# Mutating a minibinder against a SnoaL-like protein

The target is a SnoaL-like domain-containing protein from Alphaproteobacteria.

Target sequence: MSKGDAQGIVDLFAPDGVIFDPVGSQERRGKELFDFFQGSFEAMGGFIEMRLEGEVRIAGDYGAAAFVARMTIDGQDMIVETLDVMKFDENGKIASTHNYWGATNVKAGRKPEKLA

Starting binder sequence: SDDALAAAFLKSDEDRDLLRRFRRILDKMDRFMERRRGGEPDEEDYEEVVDELKAIKKETLESGNNTEVVRDVRRETSFLLYQLFMQ

Predicted complex (target, then binder):
Amino acid sequence: MSKGDAQGIVDLFAPDGVIFDPVGSQERRGKELFDFFQGSFEAMGGFIEMRLEGEVRIAGDYGAAAFVARMTIDGQDMIVETLDVMKFDENGKIASTHNYWGATNVKAGRKPEKLA
Amino acid sequence: SDDALAAAFLKSDEDRDLLRRFRRILDKMDRFMERRRGGEPDEEDYEEVVDELKAIKKETLESGNNTEVVRDVRRETSFLLYQLFMQ
């Protein structure tokens, strides 16, 4: 699948799992998770390019990863640099994800310079 | 080498084998992401990586072995599936 899979994403969450995207915004859970991801894919023509910057780091019940997300909004290419910190339950489901990004992380879109 | 480090740090053959398998999946995912970056994504490679991540995650849930290594692999597969489903 290369067009976004909102149900696949929601299935990774624990039943009461939450997202903060960005951190500082209201939490989303339940139906709001599906609506958030599905709405995002539909608004951007069904495509977000999501690249891992470096490796995923796992410690205890938590994992962290940096991403560079590329998207097109109203014909304008944009990049958002995020740091996502997830907490997992005992079954490896996402109990929460705190996605850190702000205005200084939103940039005019261009392809990442190189893949490592 | 990574095997020497695993032997020094990890005491279970099962955990070392799991990590070795997981690293092979990561290598496949890296190659898929490189081809996608080059403008020529291979849908069969995508499906293979997704399927292998789902399978290794399922195996970690069904195993009687619940070491820190098993739990870490399980959690990272969730993170990687999240990334893939965003594509």

Every structure here is computed, and every verdict on binding comes from a prediction about the interface rather than a measurement.

1. What happens when the binder's Leu61 goes to Gln and Leu84 to Glu? The result is a large predicted loss, so the starting sequence remains the working design. Leu61, in helix 3, rests against the target's Asn91, while Gln61 only grazes Asn91 and Lys93. Position 84, in helix 4, has no lasting target contact either way. Replacing two hydrophobic side chains with polar ones may weaken the binder's own packing, but their effects cannot be separated.

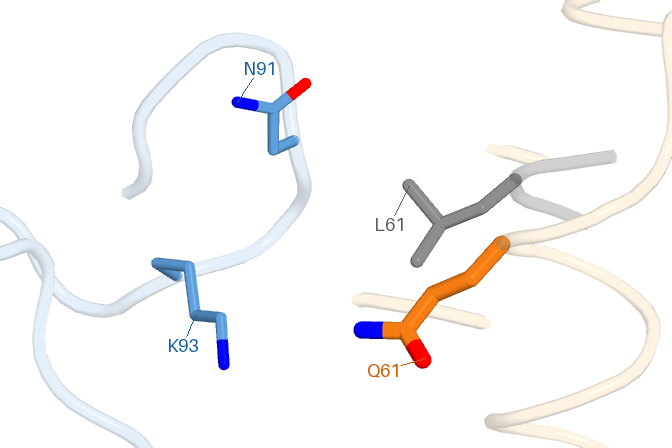
Leu61 to Gln beside target Asn91 and Lys93, with the old side chain in gray, the new one in orange and target residues in blue. The close-ups each come from a single predicted structure, whose polar contacts are dashed; the discussion ignores those that don't recur across predictions.

2. What about Leu61 to Val on its own? The prediction is essentially unchanged, and Leu stays. The shorter Val hardly reaches the target's Asn91, which suggests that close contact there is worth little. It also hints that the previous loss involved more than slipping away from Asn91.

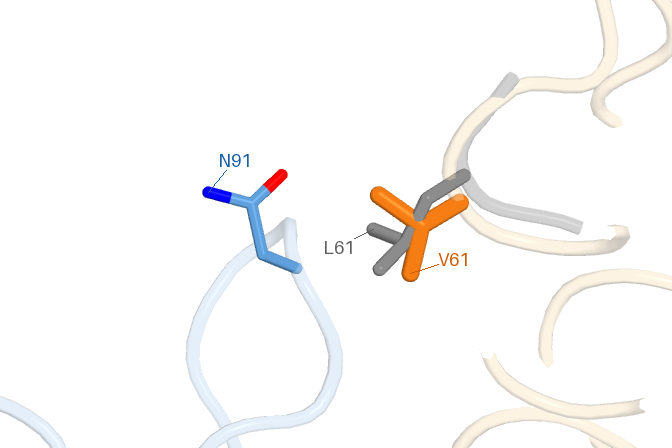
Leu61 to Val, with target Asn91.

3. How does Leu80 to Phe, in helix 4, compare? It ties with the working design in silico and is not kept. Leu80 just brushes the target's Val56, whereas the larger ring lies against both Val56 and Leu52. Elsewhere, though, the binder's Arg74 loses its hydrogen bond to the backbone of target Glu90, so gains and losses may cancel.

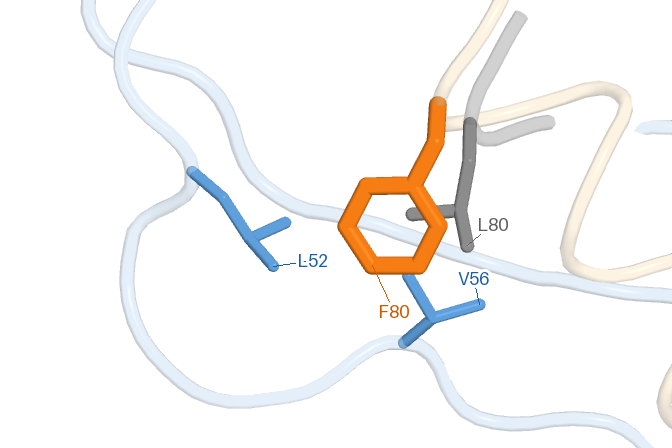
Leu80 to Phe, with target Leu52 and Val56.

4. Does Asp72 to Gly make a difference? Not appreciably in the prediction, so Asp stays. This helix 4 residue sits against the target's Ile58, and removing its side chain leaves only a glancing touch. A carboxylate is no natural partner for a hydrophobic side chain, so there may have been little to lose.

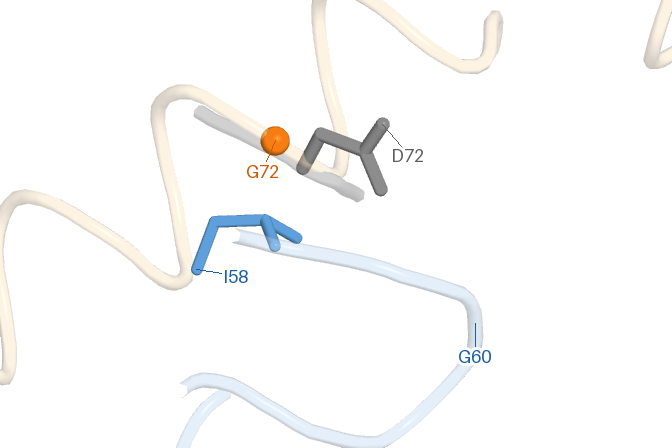
Asp72 to Gly, with target Ile58 and Gly60.

5. What comes of pairing Arg37 to Phe with Pro41 to Tyr? This candidate brings a predicted gain and becomes the working design. The binder's Arg37, in helix 2, holds its positive charge close to the target's Arg51. Phe37 keeps that contact without the like charge, and touches target Glu49 while giving up Leu115. In the following binder loop, Pro41 has no steady partner, but Tyr41 reaches the target's Met1 and Ser2. Relieved repulsion and added packing are both plausible causes, and neither mutation can take the credit alone.

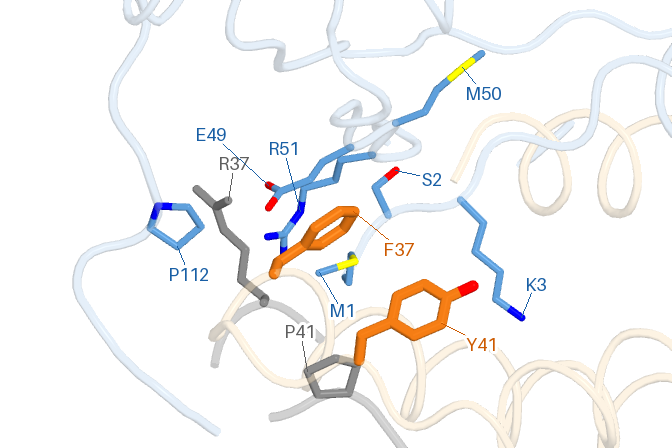
Arg37 to Phe and Pro41 to Tyr, with target residues including Met1, Ser2, Glu49 and Arg51.

6. Where do Asp72 to Glu and Leu81 to Tyr lead? Together they are predicted to destabilize the complex severely, and both are dropped. The contacts offer little explanation: position 72 still meets the target's Ile58, and position 81, also in helix 4, still meets its Leu12. A bulky, polar-tipped Tyr may fit that hydrophobic spot less well than Leu, though this candidate does not isolate it.

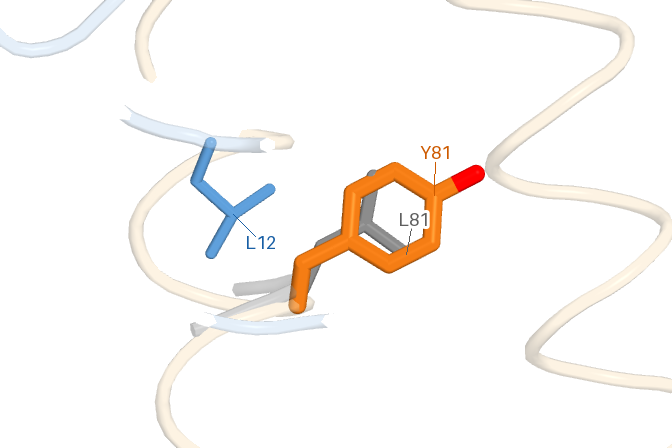
Leu81 to Tyr, with target Leu12.

7. How does the binder respond to Glu34 to Asp plus Glu76 to Ala? It holds level in silico, and neither mutation is adopted. In helix 2, Asp34 preserves the salt bridge to the target's Arg51 and adds another to Lys114. In helix 4, Ala76 keeps the contact with target Ile58 but lets go of Val56, which the binder's Leu80 picks up. The extra charge pair brings no evident net benefit.

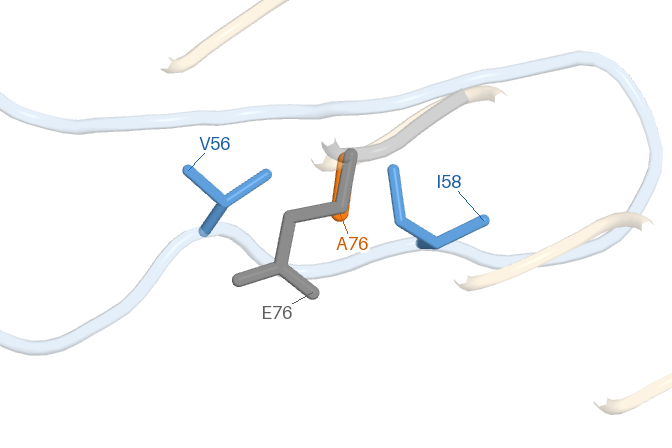
Glu76 to Ala, with target Val56 and Ile58.

8. What does Phe79 to His do? It underperforms badly in silico, so Phe stays. From helix 4, Phe79 presses on a largely hydrophobic stretch of the target's strands, made up of Val56, Gly63, Ala64, Ala65, Phe67, Asp84 and Met86. His79 occupies the same site but loses Phe67 and Asp84. The smaller, more polar ring probably fills the space less well and costs more to take out of water. A new hydrogen bond from binder Tyr82 to target Asn99 does not make up for it.

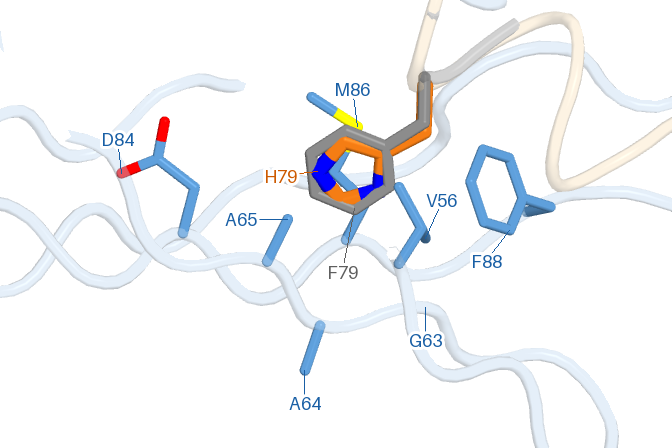
Phe79 to His, with target residues including Val56, Ala65, Asp84, Met86 and Phe88.

9. Does Glu43 to Asp change anything? Predicted binding stays about where it was, and Glu is retained. Glu43, in helix 3, forms a salt bridge with the target's Lys3, which the shorter Asp scarcely reaches. Charge pairs near a chain end are often mobile and exposed to water, which may be why this one seems dispensable.

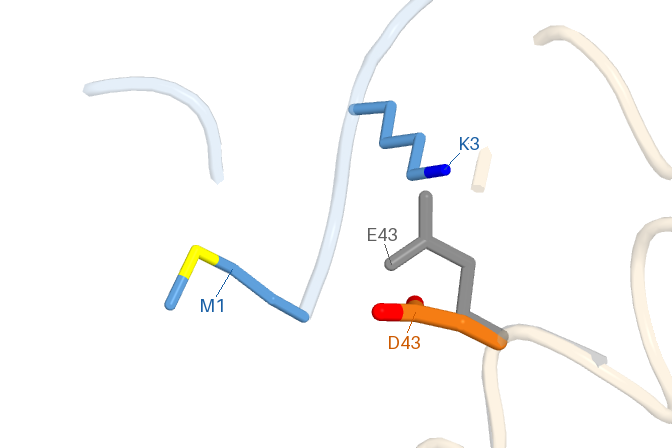
Glu43 to Asp, with target Met1 and Lys3.

10. What is the effect of Arg75 to Asn, in helix 4? The mutation is predicted to stabilize the complex and joins the working design. Arg75 lies against the target's Ile58 and Phe88, forms a salt bridge with Asp61 and hydrogen-bonds to the backbone of Gly60. Asn75 keeps only Phe88, while the binder's Arg71, a helical turn away, takes over the bond to Gly60. One reading is that a compact side chain at 75 lets its neighbor settle into place, though the contacts alone do not make the gain obvious.

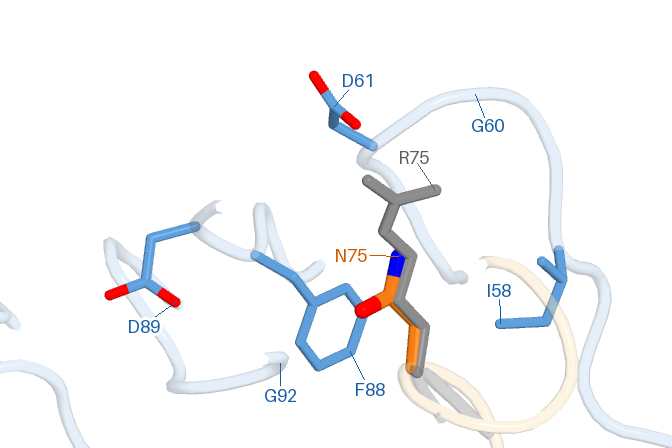
Arg75 to Asn, with target residues including Ile58, Gly60, Asp61 and Phe88.

11. How does Asp72 to His fare? The modelled complex is about as favorable as before, so Asp remains. His touches the target's Ile58 just as Asp does. The hydrogen bond to target Gly60 passes from the binder's Arg71 to Asn75, suggesting that either can supply it. With both Gly and His tolerated, position 72 looks permissive.

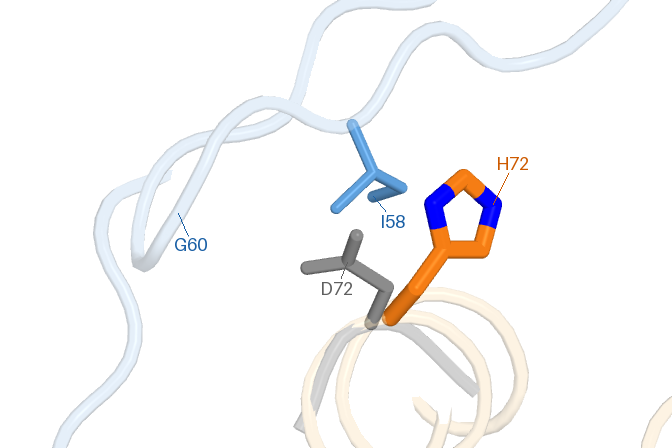
Asp72 to His, with target Ile58 and Gly60.

12. And Gln87 to Asn, at the binder's C-terminus? There is no clear predicted gain or loss, and Gln stays. Both amides lie against the target's Met50 and hydrogen-bond to its backbone, and both residues reach target Ser2 through their own backbone. Asn87 gives up a backbone-to-backbone bond with target Gly4, apparently at little cost.

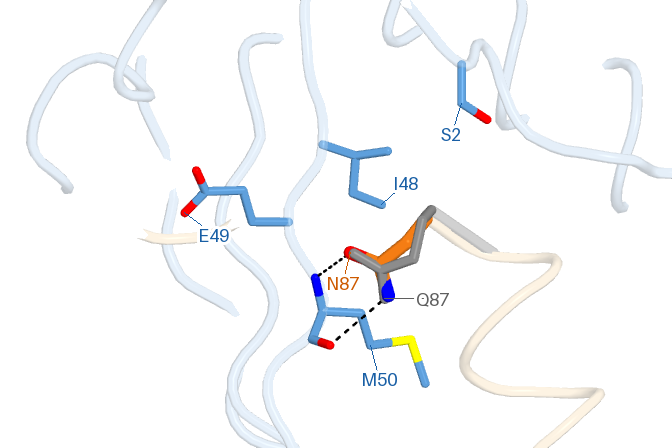
Gln87 to Asn, with target Ser2, Ile48, Glu49 and Met50.

13. Does Val49 to Leu, in helix 3, shift the prediction? Hardly at all, and the working design is unchanged. Neither side chain has a persistent contact with the target, so the extra carbon adds nothing directly to the interface. Small shifts elsewhere, such as binder Met33 meeting target Arg51, leave no net mark.

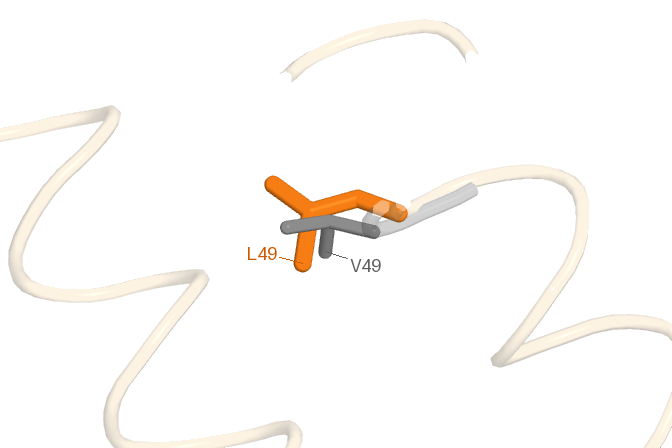
Val49 to Leu, with no target residue near enough to draw.

14. What follows from Ala8 to Arg, in helix 1? The candidate performs much like the working design in silico and is set aside. Even the long Arg side chain finds no steady partner on the target. Added charge presumably does little for binding without something nearby to pair with.

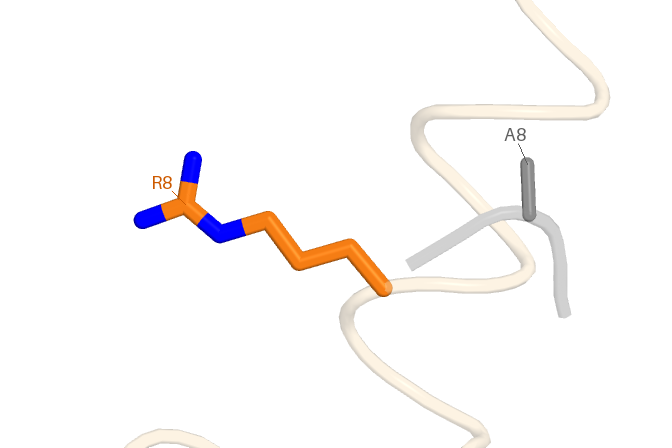
Ala8 to Arg, with the old binder overlaid on the new pose and no target residue near enough to draw.

15. What if Asp30 to Asn accompanies Asp72 to His? The computed result is a draw, and neither is carried forward. Position 30, in helix 2, makes no regular target contact with or without its charge. His72 again sits by the target's Ile58, and binder Asn75 again takes the bond to Gly60. The binder's Arg71 now forms a salt bridge with target Asp61, with no evident payoff.

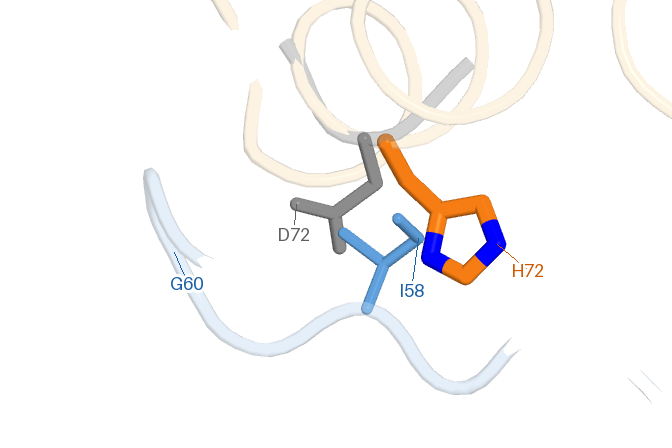
Asp72 to His, with target Ile58 and Gly60.

16. How does the binder's Phe37 to Tyr turn out? It is neutral in the prediction, so Phe is kept. Phe37 lies across the target's Glu49, Met50 and Arg51. Tyr37 holds on to Arg51 and exchanges the others for a hydrogen bond to the backbone of target Pro112. Either uncharged aromatic ring seems to suit the spot beside Arg51.

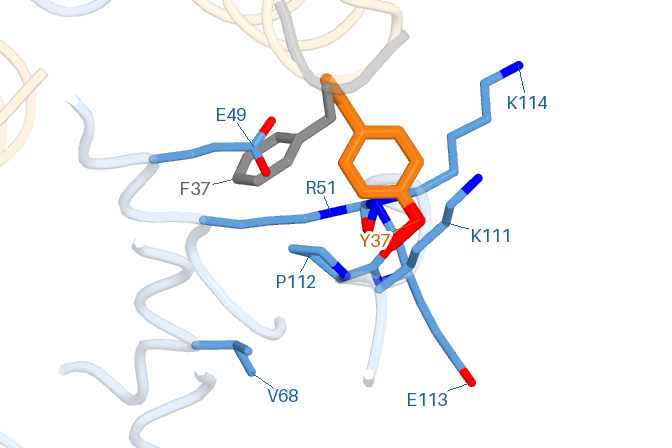
Phe37 to Tyr, with target residues including Glu49, Arg51 and Pro112.

17. What does Met86 to Phe do alongside Asp72 to His? Predicted binding holds steady, and the working design stands. Near the end of helix 4, the binder's Met86 nestles among the target's Ile9, Phe37, Phe41 and Met50. Phe86 keeps all of these and also reaches Ile48, while His72 stays against target Ile58. Since His72 was neutral alone, this hydrophobic pocket appears to accept a ring without rewarding it.

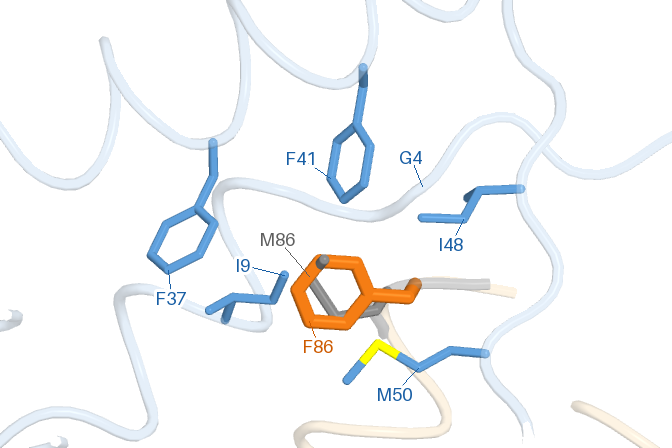
Met86 to Phe, with target residues including Ile9, Phe37, Phe41, Ile48 and Met50.

18. What about Leu81 to Lys with Phe85 to Met? The pair gives a predicted loss and is discarded. Phe85, in helix 4, covers the target's Asp5, Gly8, Ile9 and Leu12, and makes a backbone-to-backbone hydrogen bond with Asp5. Met85 retains only Gly8. Lys81 still touches target Leu12 but brings a charge to a hydrophobic neighbor. Poorer coverage of this target helix is a likely cause, though the blame cannot be divided.

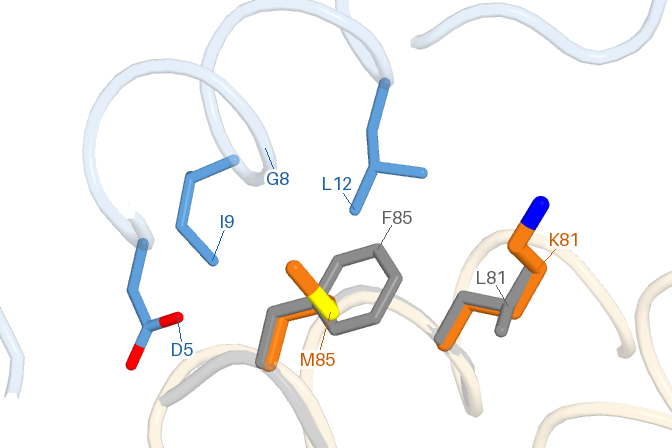
Phe85 to Met and Leu81 to Lys, with target Asp5, Gly8, Ile9 and Leu12.

19. How do Asp2 to Val and Glu76 to Ala work out together? They leave the prediction roughly flat and are not adopted. Position 2, at the binder's N-terminus, has no stable target contact in either form. Ala76 once more keeps the target's Ile58 and loses Val56, adding to the impression that the long acidic side chain is optional.

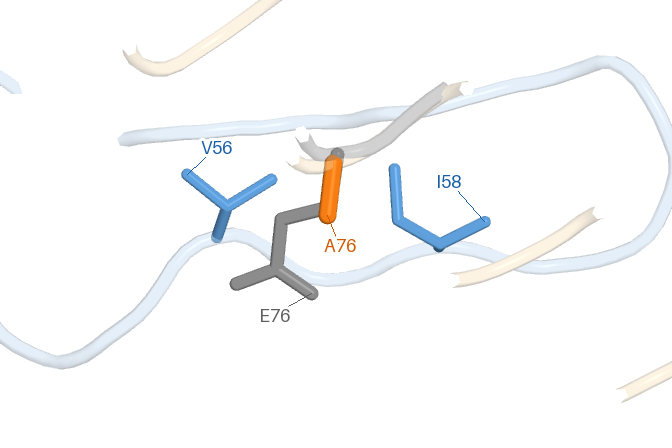
Glu76 to Ala, with target Val56 and Ile58.

The best design overall is candidate 10, which carries Arg37 to Phe, Pro41 to Tyr and Arg75 to Asn. It shows a large predicted gain over the starting binder, and its interface is modelled with confidence.

Final binder sequence: SDDALAAAFLKSDEDRDLLRRFRRILDKMDRFMERRFGGEYDEEDYEEVVDELKAIKKETLESGNNTEVVRDVRNETSFLLYQLFMQ

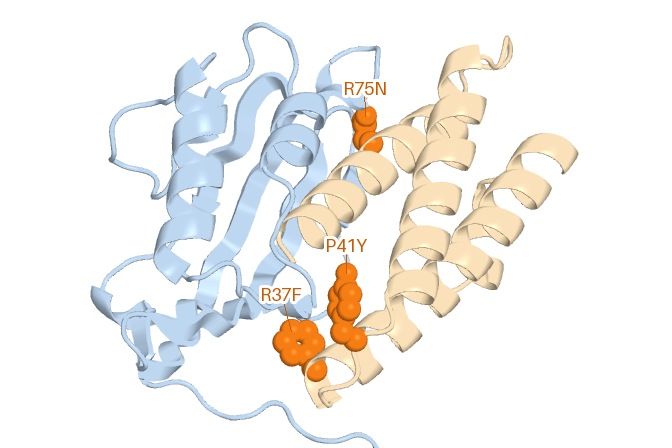
The whole final complex, with the target in pale blue, the binder in pale orange and the side chains that differ from the start as orange spheres.

So what does this target want from a binder? The predictions favor a helix 4 with a broad hydrophobic face. The clearest case is Phe79, set against the target's strands around Val56, Ala65 and Phe67. Binder Leu81 and Phe85 cover the target helix around Leu12, and position 86 takes Met or Phe in the pocket by target Phe37 and Phe41. Binder Tyr82 and Gln83, never varied, add packing and a hydrogen bond to the backbone of target Met50.

Around that core, the predictions favor a compact Asn over Arg at binder position 75, with a nearby donor for the backbone of target Gly60. They also favor Phe or Tyr at binder position 37, beside target Arg51. That gain arrived together with Tyr41, which has no steady target contact in the final model. Binder positions 72 and 76 are forgiving, and extra salt bridges or changes away from the interface offer no predicted advantage.

The main thing to avoid is a smaller, polar ring at position 79. The predictions also argue for caution over Tyr or Lys at 81, giving up the ring at 85, and polar replacements for Leu61 and Leu84, although each of those losses comes from a pair of mutations.